Design review of a minibinder against a TrmH family RNA methyltransferase

The starting design was an 84-residue minibinder modelled with two helices lying against its target, a TrmH family RNA methyltransferase from Bacillota. All structures and effects described here came from a structure prediction model, and real binding may differ.

Target sequence: MPDKITSVSNPRIRRLVELRKKAKLRRETGLFVIEGGRLCSDTPEEFISEVYVTEEWMKNAPEKETAGFRNRPYTVVTEEVMAKAADTATPQGILCAARMPSYSFEEMIKKKNPLLLVLEDLQDPGNLGTIFRTAEAAGAAGILMSRATVDLFNPKVVRATMSAVFRMPFVVRDDLCADLAVLRRAGIRSYAAHLGGKRAYDEVPLTSGCALLIGNEGNGLSEKLTEAADEKIIIPMKGGAESLNAAMAAGILLFEAARQRRHA

Starting design: NKLLELVEKLHREMLELDEKVTAFMDSVQSILENYDFSSGNDKEIEKELEKIFVQALDIDDEINKILEDLEYIIRMIRISLKNQ

Backbone model:
């Protein structure tokens, strides 16, 4: 029979709260927190370490979300405990501790004609989450992120990915310029979205292995990384806007690559 | 850079505060787990210690929000310096 936890001071609950709050603990343990019925039910079983539910959620949530948890261990908590453990103000009634997925840079670049996305210092959790979902939908082989990019396992970012973190390969890198050189040697051309580009994004070939670079929301791509790319490209725009939202720019570039690849 | 050094010092000071609150929470938790509250009016004392634990947890939550904001500021400064 599952135990019921009624006190916020319980060590297991305290650990969940600390995982939610402390990036250092997440890195040390390789664990992070997933909140919500849909996100928890979409998480592959091999990544689920612990499951915490309220009685109300287990009784009343949609069958699609509860079915996977009936035949595995879970811990029942009170509504008060759930409210303290959860990141959201009105939690649904389920939390999971999950293992971080790990992916290989080398395996990404060895895929045939990979479509890669390279993110430099992206800071907004919503943009990062949207980009993950969009990259998966466009058939990207993987995402490279600079070390200064917002923590992917921050609860806000995790929710924004809508479980794509378990399906879209990613790696965190210390030197993107060096990585672009590796990509070039592997036959993967890099394109930097930059106002100085001569060709538009739909005028360059994206059917062979390619990497699309998206920069920081405020500063764009660094000069050093831009110059390291094989070609600068533009997204032609009308009106007075000088830049697009980073997730929108990524989506435009990713789906142009997908469009070309459907017609190749 | 002087601003980066100043903000990094603030971050270290807040980490030290977090460590002290965490140690306090460890102590309260140890008492709650290991002491036998079944004698006398010890159950009321147990309740009051649980309230103190919850208060400390709320304080720790606010400390970690500040730590996150300081870490973001440090990243902003470092990104700015990288683009110079």
């Amino acid at each position: 029979m599952p135990d019921k936890i009624t006190s916020v001071s319980n060590p297991r609950i305290r650990r969940l709260v600390e995982l939610r709050k402390k990036a250092k603990l997440r890195r040390e343990t390789g664990l992070f927190v997933i909140e919500g019925g849909r996100l928890c039910s979409d998480t592959p079983e091999e990544f689920i370490s612990e499951v915490y539910v309220t009685e109300e959620w287990m009784k009343n949530a949609p069958e699609k979300e509860t079915a996977g948890f009936r035949n595995r261990p879970y811990t029942v908590v009170t509504e008060e405990v759930m409210a303290k453990a959860a990141d959201t103000a009105t939690p649904q009634g389920i939390l999971c501790a999950a293992r971080m997925p790990s992916y290989s840079f080398e395996e990404m670049i060895k895929k045939k004609n990979p479509l890669l996305l390279v993110l430099e210092d992206l800071q907004d959790p919503g943009n990062l989450g949207t980009i993950f979902r969009t990259a998966e939908a466009a058939g990207a082989a993987g995402i490279l992120m600079s070390r200064a990019t917002v923590d992917l396992f921050n609860p806000k970012v995790v929710r924004a990915t809508m479980s794509a973190v378990f399906r879209m390969p990613f790696v965190v890198r210390d030197d993107l310029c060096a990585d672009l050189a590796v990509l070039r040697r592997a036959g993967i051309r890099s394109y930097a979205a930059h106002l100085g580009g001569k060709r538009a994004y739909d005028e360059v070939p994206l059917t062979s292995g390619c990497a699309l670079l998206i920069g920081n929301e405020g500063n764009g791509l660094s000069e050093k990384l831009t110059e390291a790319a094989d070609e600068k490209i533009i997204i032609p725009m009308k009106g007075g806007a000088e830049s697009l939202n980073a997730a929108m720019a990524a989506g435009i570039l990713l789906f142009e690559a997908a469009r070309q690849r459907r017609h190749a | 850079n002087k601003l980066l050094e100043l903000v990094e010092k603030l971050h270290r000071e807040m980490l030290e505060l977090d460590e002290k609150v965490t140690a306090f929470m460890d102590s309260v938790q140890s008492i709650l787990e290991n002491y036998d509250f079944s004698s006398g009016n010890d159950k009321e004392i147990e309740k009051e210690l649980e309230k103190i634990f919850v208060q400390a947890l709320d304080i720790d939550d606010e400390i970690n929000k500040i730590l996150e904001d300081l870490e973001y500021i440090i990243r902003m400064i470092r990104i700015s310096l990288k683009n110079q």

The binder's first helix gathered around the target's R14, reaching it through T22, M25, D26 and Q29, while its Q29 and E33 rested against the target's P11. On the second helix, F53 lay against the target's S9 and R14, and the acidic D58, D60 and D61 faced a basic patch formed by the target's R20, K21, K22 and K84. Near the end of that helix, R75, I79 and K82 met a target loop region bearing E120, D121 and Q123.

1. Here T22->M, in the first helix, lowered predicted binding sharply. The binder's T22 had made a backbone hydrogen bond to the target's R14, and with methionine the model could not place the binder reliably. The change replaced a small polar side chain with a long nonpolar one, but a backbone bond need not depend on the side chain, so the contacts did not explain the loss. The starting design was kept.

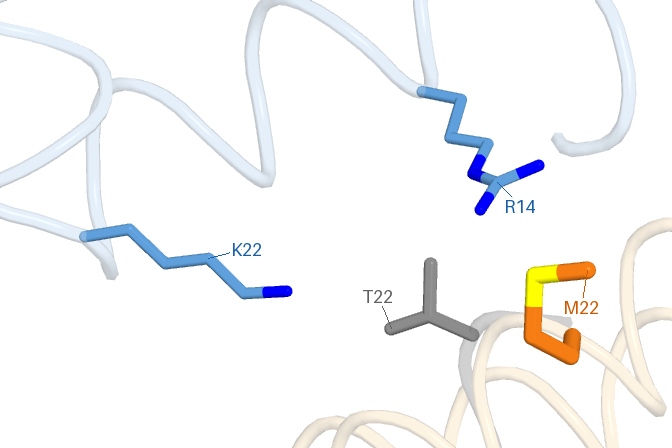
The binder's T22->M is laid onto the earlier design's pose near the target's R14 and K22, with the old side chain in gray, the new one in orange and the target's residues in blue. Throughout, dashed lines are the polar contacts of just the one model drawn; the discussion ignores those that don't recur across predictions.

2. Carrying E33->Q, the binder was predicted to bind better than the starting design. This first-helix position rested against the target's P11 both before and after the change. The gains appeared elsewhere: the binder's T22 formed a hydrogen bond to the target's K22, and the binder's E50 bonded to the backbone of the target's V8 and S9. Glutamine has roughly the shape of glutamate without the charge, which may have suited the nonpolar proline ring and let neighboring residues settle. E33->Q was carried forward.

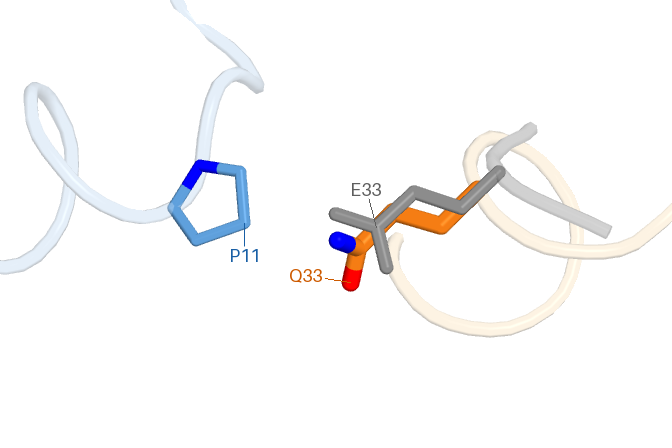
The binder's E33->Q is shown beside the target's P11.

3. The model suggested that M25->F, V54->M and N64->D together left affinity far lower than before. In the best design so far, the binder's M25 had leaned on the target's R14, while V54 and N64 on the second helix had touched the target's V8 and K22, respectively. The variant had no dependable placement. Larger side chains at 25 and 54 might have crowded the interface, but no single change could be blamed, and all were dropped.

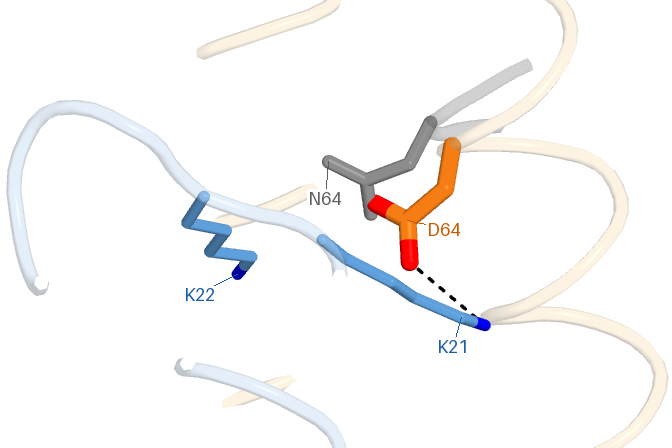
The binder's N64->D is shown with the target's K21 and K22.

4. For the E50->R variant, computed affinity fell relative to the best design so far. The binder's E50, on the second helix, had made hydrogen bonds to the target's S7 and S9 and to the backbone of its V8 and S9. Arginine kept the bonds to the serines but lost those to the backbone. A likely reason was that serine hydroxyls can pair with either residue, whereas backbone NH groups need an acceptor such as glutamate. E50 stayed.

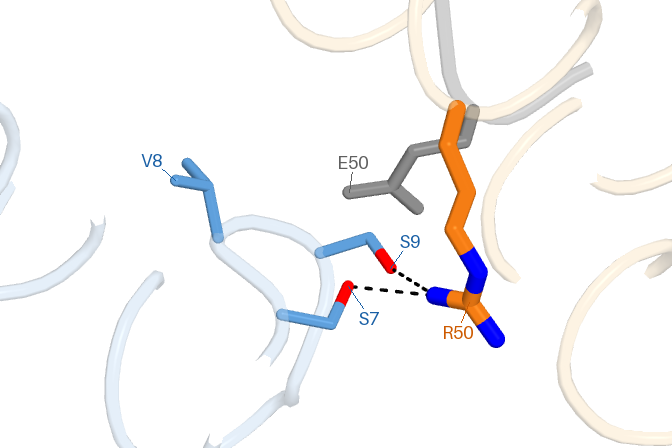
The binder's E50->R is shown with the target's S7, V8 and S9.

5. Setting F53->D against the best design so far gave the existing design a large advantage in predicted binding. The binder's F53 had extended from the second helix to cover the target's V8, S9 and R14, and with aspartate the model found no convincing arrangement of the complex. Although an acid might seem a natural partner for arginine, the result suggested that this spot needed the broad nonpolar surface of the ring. F53 was retained.

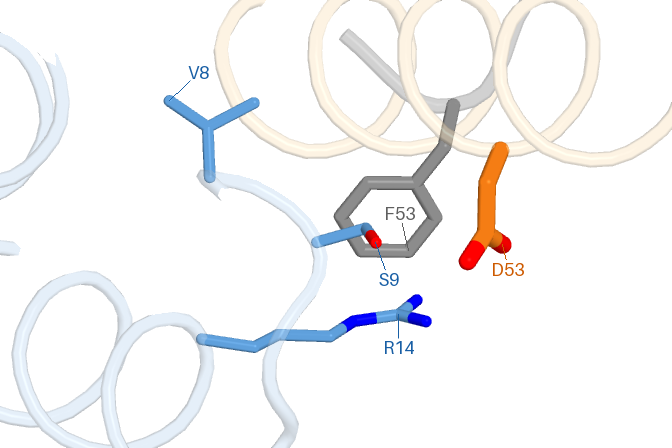
The binder's F53->D is shown with the target's V8, S9 and R14.

6. With L57->F, E68->A and R75->L, all on the second helix, modelled affinity was compromised. The binder's L57 had touched the target's V17, and phenylalanine also reached its V8, R14 and K84. The binder's E68 had only grazed the target's K21 and N154, and alanine made no lasting contact. Leucine at 75 lay against the target's Q123 and A148 but lacked arginine's hydrogen bond to Q123. The bonds that the binder's T22 and E50 had gained in variant 2 also disappeared. The extra packing apparently did not make up for the lost polar contacts, although the changes were not separated. None was kept.

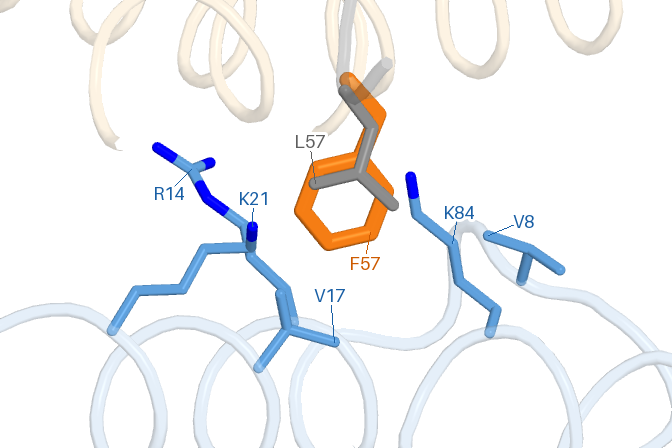
The binder's L57->F is shown among the target's V8, R14, V17, K21 and K84.

7. Here E68->S, Y72->Q and R75->S together raised predicted binding. On the binder's second helix, E68 had been at the edge of the interface and Y72 had merely brushed the target's Q123; neither replacement held a steady contact. Serine at 75 kept a hydrogen bond to Q123 while giving up arginine's packing against it. The bond from the binder's T22 to the target's K22 was lost, so it appeared dispensable. No new contact accounted for the improvement, and no change could be credited alone. All three were carried forward.

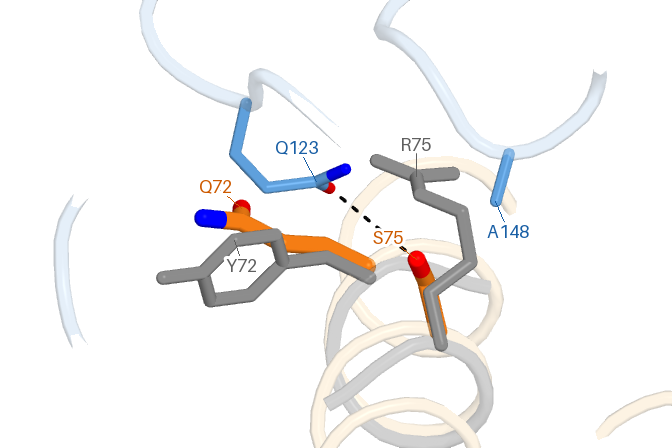
The binder's R75->S and Y72->Q are shown with the target's Q123 and A148.

8. Carrying T22->M on this updated sequence, the binder was severely impaired in predicted binding compared with the best design so far. As in variant 1, its T22 had made a backbone hydrogen bond to the target's R14, and the methionine version could not be positioned with any certainty. The changes accepted in between had not altered that response, and threonine remained.

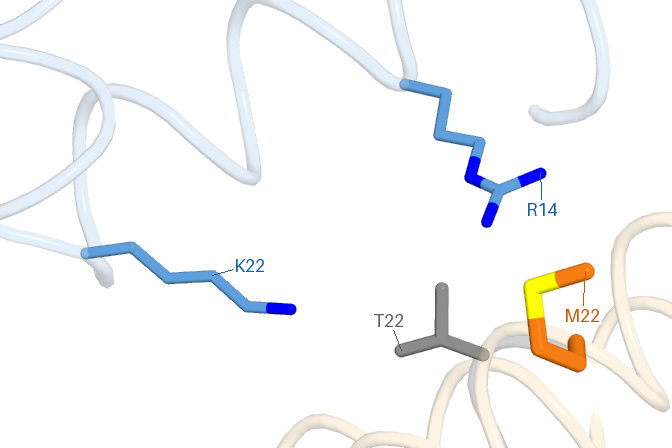
The binder's T22->M is laid onto the earlier design's pose beside the target's R14 and K22.

9. The model suggested that Q29->F with I79->K left affinity much lower than before. The binder's Q29 had rested on the target's P11 and formed hydrogen bonds to its R14 and the backbone of its S9. At the other end of the interface, the binder's I79 had lain against the target's D121 and Q123. No trustworthy complex emerged for the variant. Phenylalanine cannot make glutamine's side-chain hydrogen bonds, and lysine replaced a compact nonpolar group with a flexible charged one, so either could have been responsible. Both were discarded.

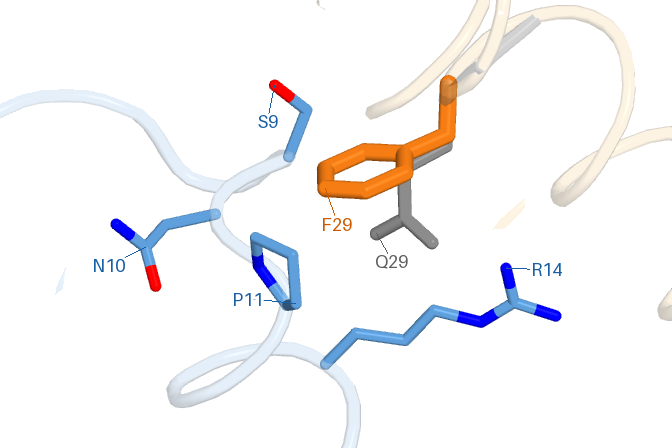
The binder's Q29->F is laid onto the earlier design's pose with the target's S9, N10, P11 and R14.

10. For the variant combining Q29->L, E50->L and N83->L, expected affinity fell steeply relative to the best design so far. The binder's Q29 and E50 had supplied hydrogen bonds around the target's S7, S9 and R14, while N83, in the binder's terminal loop, had skimmed the target's N219, L221, S222 and E223. The model gave the variant no settled position. Leucine side chains cannot form such bonds, which plausibly explained the drop and agreed with variants 4 and 9, though each change's share was unknown. The set was rejected.

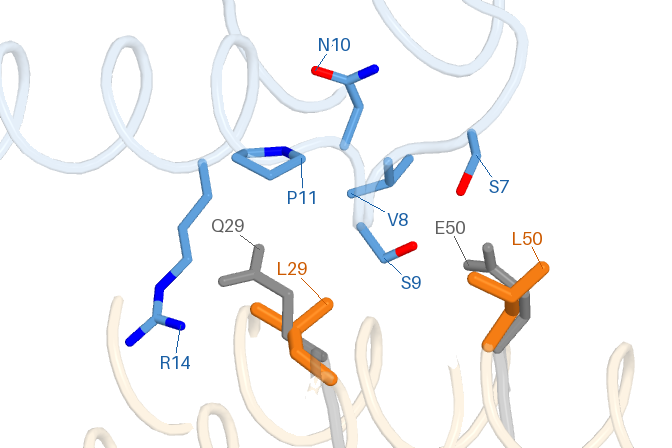
The binder's Q29->L and E50->L are laid onto the earlier design's pose with the target's S7, V8, S9, N10, P11 and R14.

11. When V54->L with N83->D was compared with the best design so far, the predicted binding advantage went to the existing design. Leucine at binder position 54 touched the target's V8 as valine had. Aspartate at 83 remained loosely near the target's N219, S222 and E223 but no longer reached its L221, and the binder's K82 lost its salt bridge to the target's E120. A new negative charge beside this acidic region may have disturbed that pairing, although the larger leucine could also have contributed. Neither change was adopted.

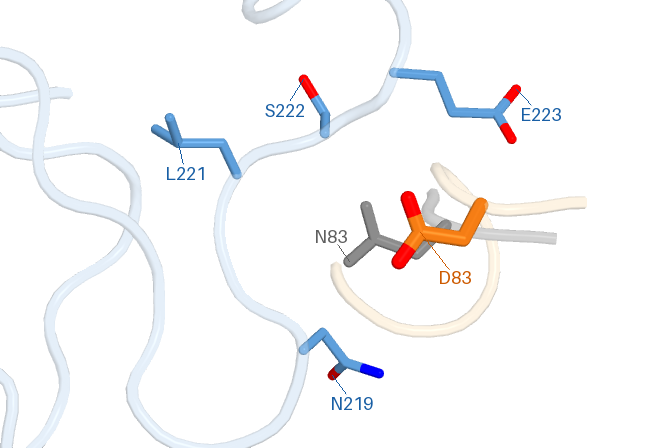
The binder's N83->D is shown with the target's N219, L221, S222 and E223.

12. With E50->T and D61->Q, computed affinity was heavily compromised. The binder's E50 had bonded to the target's S7 and S9, and D61, farther along the second helix, had formed a salt bridge with the target's R20 and leaned on its K21. The variant's placement was too uncertain to read contacts from. Threonine may have been too short to reach the serines, and neutral glutamine could not form a salt bridge, but the two effects were not distinguished. Both acids stayed.

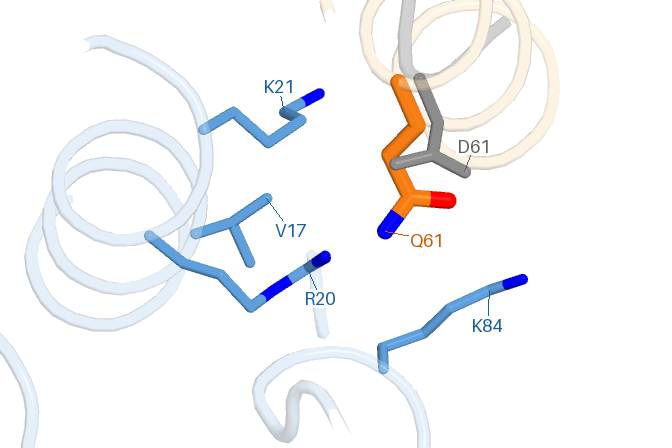
The binder's D61->Q is laid onto the earlier design's pose with the target's V17, R20, K21 and K84.

13. Here T22->M together with K82->R raised predicted binding. The binder's M22 kept the backbone hydrogen bond to the target's R14 and lay against its E18 and K22. The binder's R82 preserved lysine's salt bridges to the target's E120 and D121, added a hydrogen bond to the backbone of its G220 and touched its S222. The binder's I79 also gained contact with the target's N216. Since T22->M alone had fared very poorly in variants 1 and 8, arginine, with its broader set of hydrogen bond donors, may have secured the complex enough to accommodate methionine. K82->R was never tried alone, however, so the gain belonged to the pair. Both were carried forward.

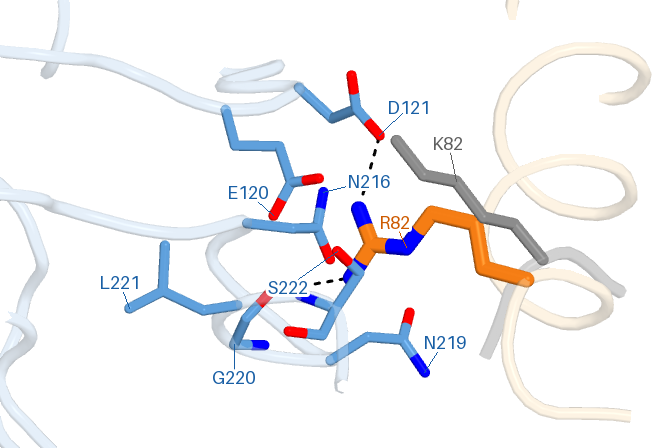
The binder's K82->R is shown with the target's E120, D121, N216, N219, G220, L221 and S222.

14. Carrying D26->N, L32->I and Q33->N in its first helix, the binder was predicted to bind less well than the best design so far. Asparagine at 26 reduced a salt bridge with the target's R14 to a hydrogen bond. Binder position 32 remained marginal to the target's S9, and the shorter asparagine at 33 only grazed the target's S9 and P11, where glutamine had rested on P11. Weaker charge pairing and shorter reach were both plausible causes. The changes were not kept.

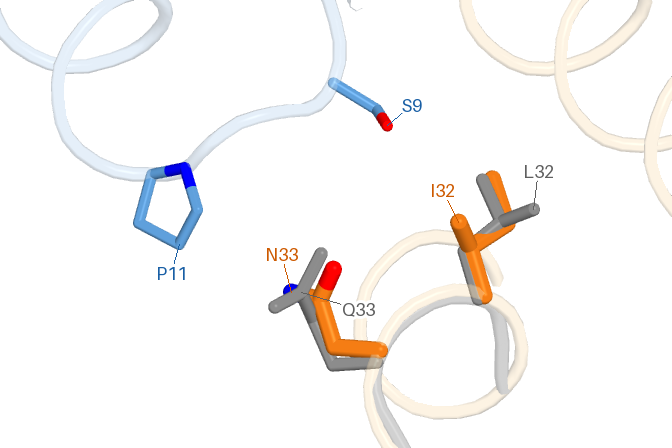
The binder's Q33->N and L32->I are shown with the target's S9 and P11.

The best design overall was variant 13, which carried T22->M, E33->Q, E68->S, Y72->Q, R75->S and K82->R. Its predicted binding was far better than that of the starting design, and its interface was modelled with confidence.

Final design: NKLLELVEKLHREMLELDEKVMAFMDSVQSILQNYDFSSGNDKEIEKELEKIFVQALDIDDEINKILSDLEQIISMIRISLRNQ

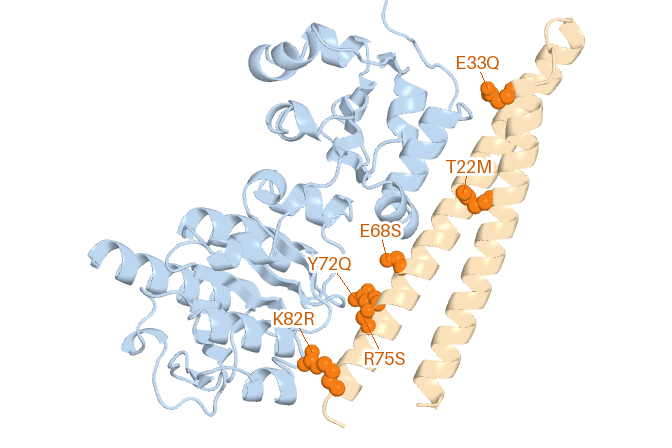
The whole final complex is shown with the target in pale blue, the binder in pale orange and the side chains that differ from the start as orange spheres.

Around the target's S7 to R14, the predictions favored a combination of hydrogen bonds and close packing. On the binder, that meant glutamate at 50 for the serines and loop backbone, an aromatic ring at 53, and neutral glutamine at 33 against the proline, each supported by a single change. Combined changes also pointed, less firmly, to a hydrogen-bonding glutamine at 29 and an acid at 26. Elsewhere, the favored design matched charges: its D18, D58, D60 and D61 faced the target's K21, K22 and K84, while its R82, accompanied by nonpolar I79, engaged the target's acidic E120 and D121 region. Small or neutral polar residues sufficed at binder positions 68, 72 and 75.

The predictions disfavored reversing the charge at binder position 50, placing an acid at 53, and using methionine at 22 without arginine at 82. Within combined changes, they also went against added bulk at 25, 54 or 57, nonpolar replacements at 29 and 50, loss of the charge at 61, and an acid at 83.